# Ranking minibinder mutants against a SnoaL-like protein

A leucine near the N-terminus is the landmark of this site on a bacterial SnoaL-like domain-containing protein. It sits on a helix of mixed hydrophobic and charged residues, and side chains from two helices of a 72-residue minibinder gather around it. All structures and binding outcomes here are computed predictions, not measurements.

Target sequence: MAGLNKEILRQANAAISAGDHEGFLSFCADDIVWSTVGGETLRGKEAVRAWMAGEYTKPPEFDVQEMIEDGDFVVAIGTIATEENGAKIANSYCDVWSVKNGRLAQLRAFVIKDSERSN

Starting binder: NLPPLSPAEEAEARRYSRQVEHAFEANGLSSAQRIMFAKSLFEEDKDLSEPMRQVLRRAAAEAERQLAKEQQ

That leucine is target L4. Every change is made to the binder, and each mutant is built on and compared with the best design so far, the incumbent.

## M to G at position 52

Binder M52, on helix 3, rests against target A2. With glycine here, the binder is predicted to grip the target less well, so methionine stays.

G52 makes no lasting contact, and binder L48 also loses its hold on A2. The side chain at 52 probably supports a small hydrophobic cluster around that alanine.

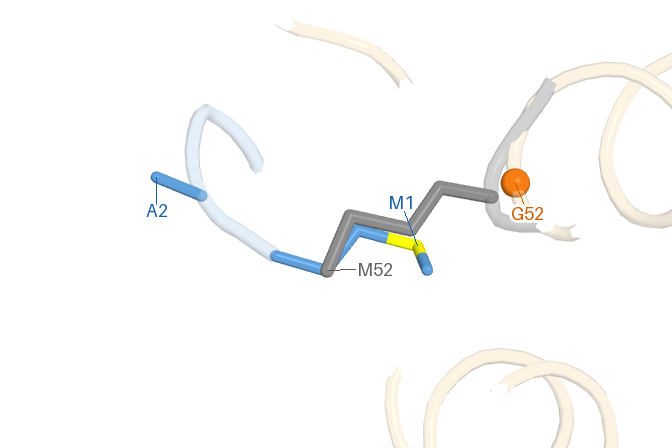
M to G at position 52, with the old side chain in gray, the new residue in orange and target M1 and A2 in blue. Here and below, any dashes link polar atoms that lie close in one sampled model; only those that persist from model to model count as bonds in the text.

## Q to V at position 19

Binder Q19, on helix 1, only grazes target M1 and L4. If it becomes valine, predicted binding drops steeply, and the incumbent stands.

The mutant has no reliable placement on the target, and such light contacts do not explain why. Glutamine may help shape the binder itself.

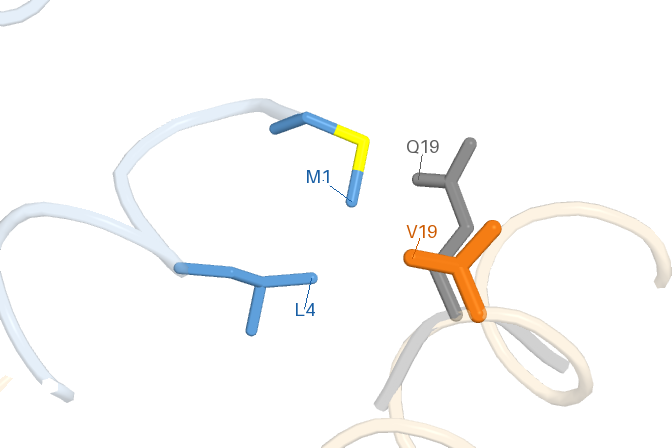
Q to V at position 19, overlaid on the earlier pose beside target M1 and L4.

## A to V at position 23

Binder A23, one turn further along helix 1, has no consistent target contact. Judged against the incumbent, valine confers improved predicted binding, and V23 is carried forward.

In this mutant, valine reaches target L4 and I8. Its extra methyl groups likely fill a hydrophobic gap that alanine leaves open.

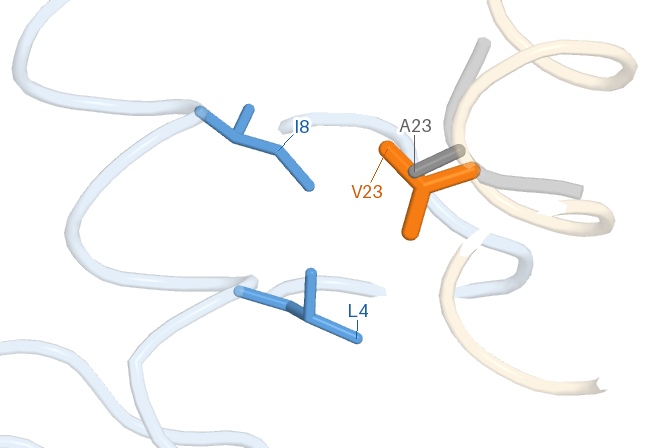
A to V at position 23, with target L4 and I8.

## F to Q at position 37 and S to I at position 40

On helix 2, binder F37 lies across target L4, E7, I8 and Q11, while binder S40 hydrogen-bonds to E7. Substituting glutamine and isoleucine is expected to leave the binder far less able to bind, so neither is kept.

No convincing complex emerges. The pair removes both a broad aromatic surface and a hydroxyl, and either loss could be responsible.

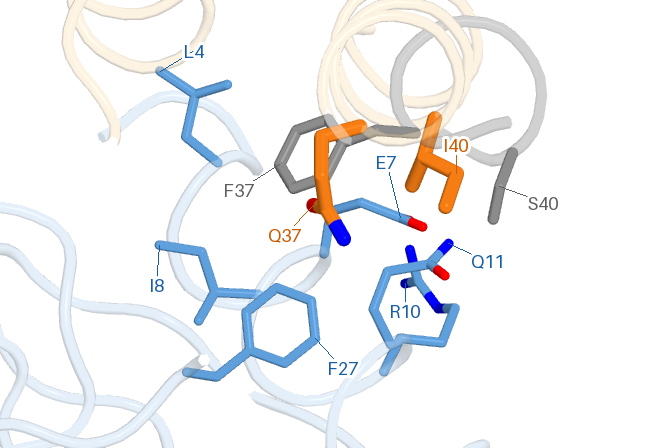
F to Q at position 37 and S to I at position 40, overlaid on the earlier pose with target L4, E7, I8, R10, Q11 and F27.

## F to R at position 37

Here arginine replaces binder F37, the ring covering target L4, E7, I8 and Q11, with S40 untouched. The change seems to diminish predicted affinity greatly, and F37 stays.

The binding mode becomes uncertain. Arginine could in principle pair with target E7, but its charge is probably a poor match for the neighboring leucine and isoleucine.

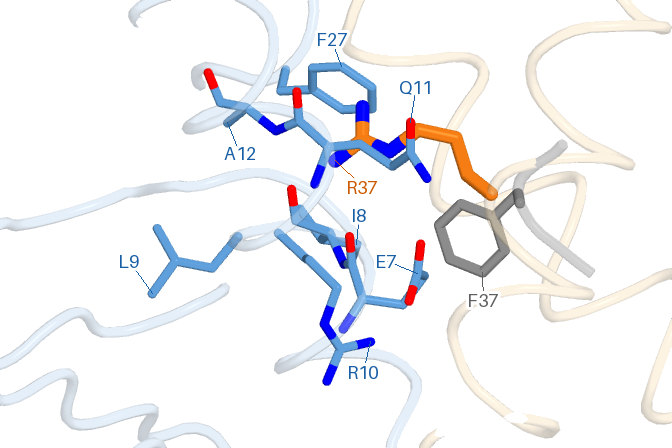
F to R at position 37, overlaid on the earlier pose with target E7 through A12 and F27.

## S to R at position 40

This mutant swaps binder S40, the hydrogen-bond partner of target E7, for arginine. Benchmarked against the incumbent, it ranks far lower for predicted binding and is dropped.

There is no trustworthy pose to inspect. Despite the complementary charge, arginine may simply be too long for a spot where serine already reaches the glutamate.

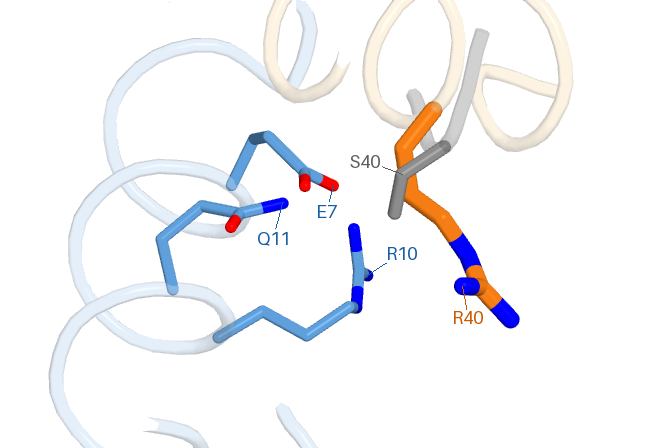
S to R at position 40, overlaid on the earlier pose with target E7, R10 and Q11.

## N to P at position 27 and L to V at position 29

Binder N27, at the end of helix 1, touches target F27 and hydrogen-bonds to the backbone of target G102. Binder L29, in the following loop, also leans on F27. With proline and valine in their places, the modelled grip is much worse, and both changes are discarded.

The mutant cannot be placed with confidence. Proline cannot donate a hydrogen bond and may distort the helix end, while valine has less reach than leucine. Their effects cannot be separated here.

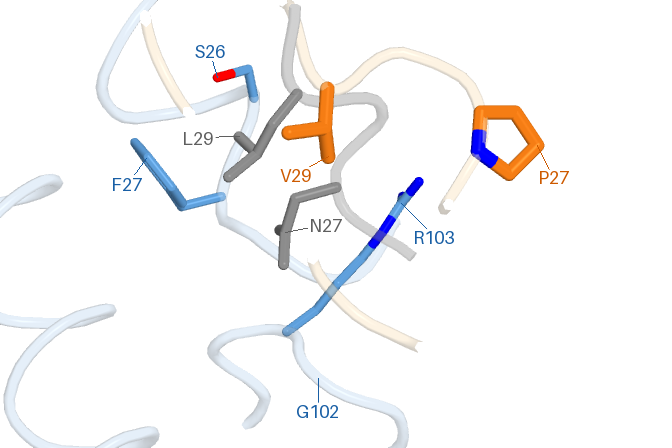
N to P at position 27 and L to V at position 29, overlaid on the earlier pose with target S26, F27, G102 and R103.

## M to N at position 36

Binder M36, on helix 2, just brushes target Q11. If asparagine replaces it, predicted binding goes up, and N36 joins V23 in the incumbent.

N36 hydrogen-bonds to Q11. An amide likely suits this polar edge of the site better than a flexible hydrophobic chain does.

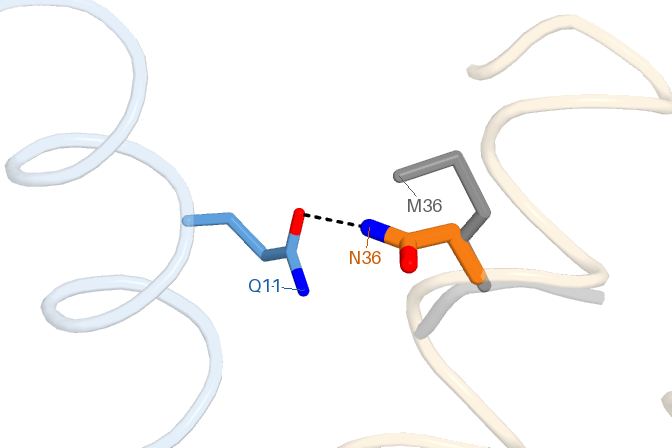
M to N at position 36, with target Q11.

## A to W at position 26

Binder A26, on helix 1, hydrogen-bonds through its backbone to target R103. Compared with the incumbent, tryptophan confers greatly diminished predicted binding, so alanine remains.

W26 keeps that bond, lies against R103 and adds a hydrogen bond to the backbone of target N101. These contacts do not explain the loss, though accommodating such a large ring may carry a cost.

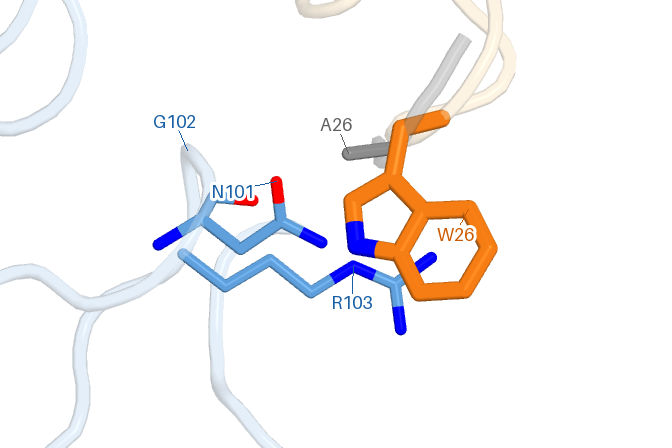
A to W at position 26, with target N101, G102 and R103.

## D to E at position 45 and M to V at position 52

Binder D45, in a loop, makes only glancing contact with target A2, G3 and K6, while binder M52 sits against A2. The mutant with glutamate and valine is predicted to be better able to bind, and both changes are carried forward.

E45 settles against target G3 and K6 and forms salt bridges with K6 and R10, plausibly because its extra methylene extends its reach. V52 keeps the A2 contact that glycine loses. The salt bridges are a tempting explanation, but neither change is tested alone.

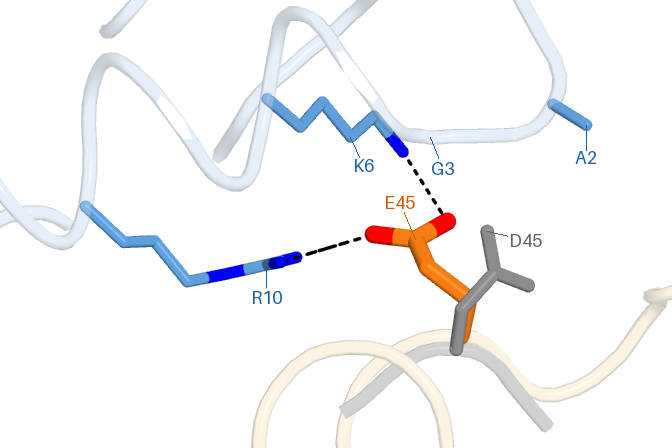
D to E at position 45, with target A2, G3, K6 and R10.

## L to P at position 41

Binder L41, on helix 2, nestles against target G3, L4 and E7, and its backbone hydrogen-bonds to E7. Proline seems to diminish computed affinity sharply and is not kept.

No dependable bound arrangement appears. Proline lacks both leucine's bulk and a backbone NH, so it probably sacrifices the packing and the hydrogen bond, and may bend the helix too.

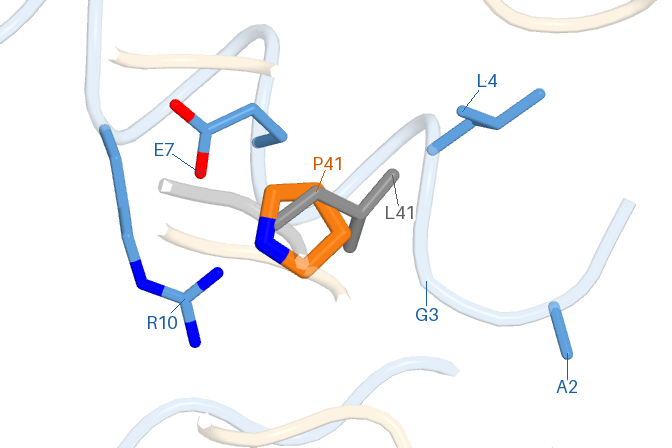
L to P at position 41, with target A2, G3, L4, E7 and R10.

## N to A at position 27

Alanine now replaces binder N27, which contacts target F27 and the G102 backbone. Set against the incumbent, this mutant ranks much lower for predicted binding, and asparagine stays.

Its position on the target is unresolved. Since alanine suits helices and binder L29 is intact, the missing amide is the likely cause.

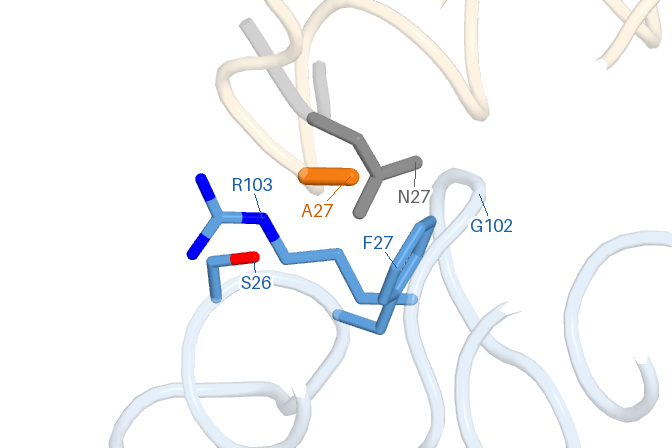
N to A at position 27, overlaid on the earlier pose with target S26, F27, G102 and R103.

## E to D at position 9 and N to M at position 27

Binder E9, on helix 1, has no persistent target contact, whereas binder N27 meets target F27 and G102. With aspartate and methionine, the binder is expected to grip far worse, so the incumbent holds.

Again, no credible complex forms. Methionine offers bulk but cannot replace the amide's hydrogen bond, which fits the proline and alanine results. A contribution from D9 cannot be excluded.

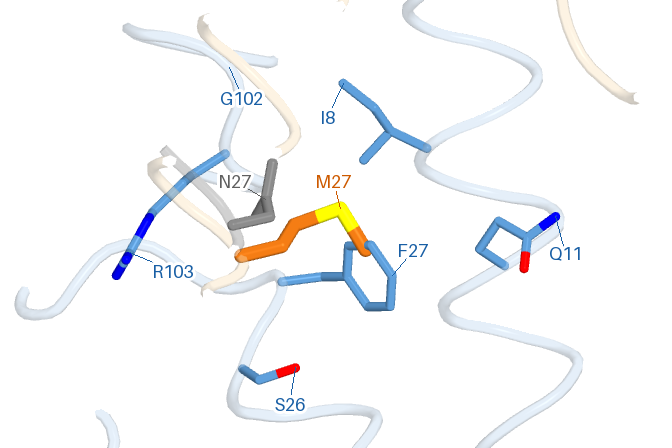
N to M at position 27, overlaid on the earlier pose with target I8, Q11, S26, F27, G102 and R103.

## Y to I at position 16

Binder Y16, on helix 1, presses on target A2 and L4 and hydrogen-bonds to the A2 backbone. If it becomes isoleucine, predicted binding falls a long way, and tyrosine is retained.

I16 touches target M1 instead. Binder L41 also picks up M1 and binder V23 gains L4, but binder V20, E45 and V52 lose their packing against target L4, K6 and A2, respectively. Tyrosine may hold the target's N-terminus in place for these other contacts.

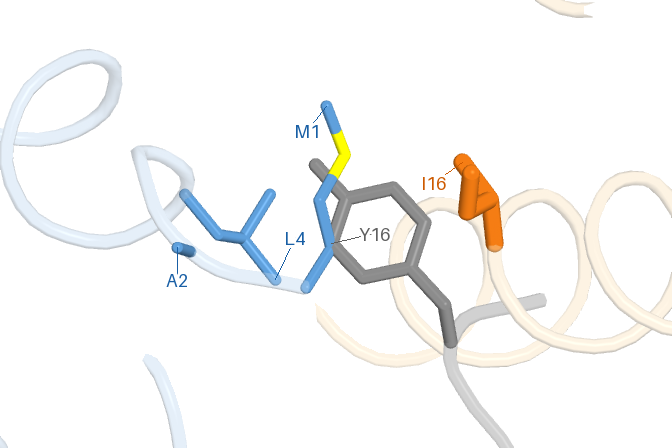
Y to I at position 16, with target M1, A2 and L4.

## Y to W at position 16

This time tryptophan replaces binder Y16 beside target A2 and L4. Judged against the incumbent, it confers much weaker predicted binding and is set aside.

The mutant finds no well-defined pose, so aromatic character alone appears insufficient. Together with the isoleucine result, this suggests that tyrosine's shape, its hydroxyl or both matter.

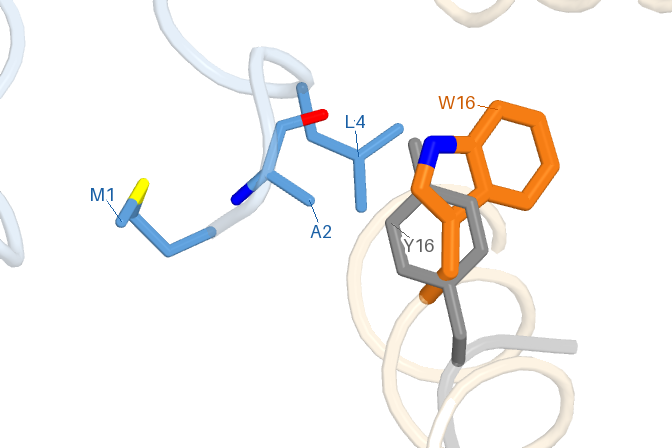
Y to W at position 16, overlaid on the earlier pose with target M1, A2 and L4.

## H to Q at position 22

In the incumbent, binder H22 on helix 1 hydrogen-bonds to the backbone of target N101. Glutamine is predicted to leave the binder about as able to bind, and the incumbent keeps histidine.

Q22 has no stable target contact, so that hydrogen bond probably contributes little.

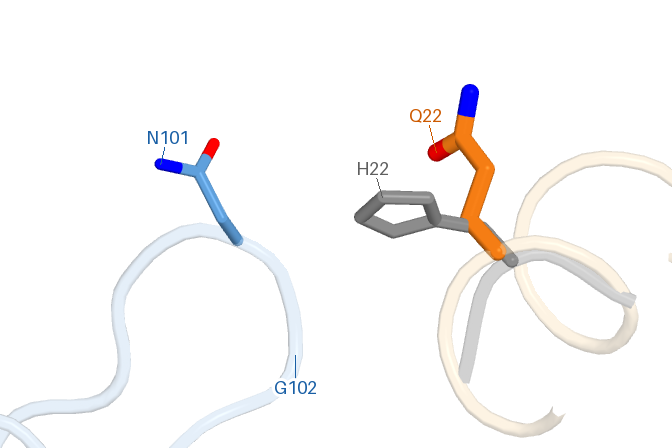
H to Q at position 22, with target N101 and G102.

## What this target wants from a binder

The best design carries V23, N36, E45 and V52. It ranks far above the start for predicted binding, and its interface is modelled with confidence.

Final binder: NLPPLSPAEEAEARRYSRQVEHVFEANGLSSAQRINFAKSLFEEEKDLSEPVRQVLRRAAAEAERQLAKEQQ

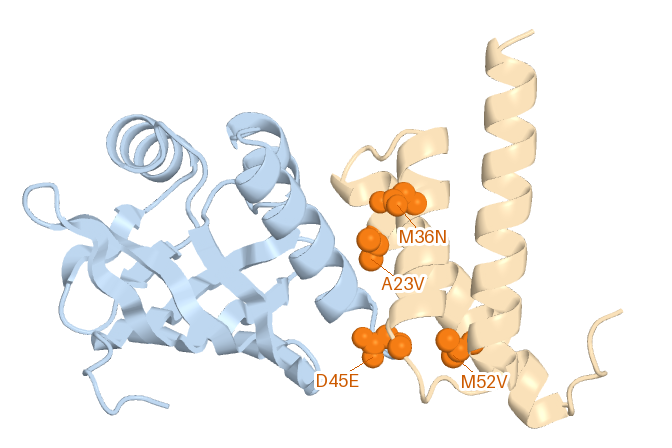
The whole final complex, with the target in pale blue, the binder in pale orange and side chains that differ from the start as orange spheres.

The predictions favor a hydrophobic cover over target L4 and I8, built from binder Y16, V20, V23, F37 and L41. Beside it, binder L48 and a nonpolar side chain at position 52 meet target A2, while binder L29 rests on target F27.

They also favor polar groups of suitable length around that core: binder Y16 and N27 for the backbones of target A2 and G102, a small S40 for target E7, and N36 for target Q11. Binder E45 reaches target K6 and R10, although its predicted benefit is seen only alongside V52. Position 22 tolerates glutamine.

The predictions argue against arginine at binder positions 37 or 40, proline at 41, glycine at 52, valine at 19, tryptophan at 26, and giving up Y16 or N27.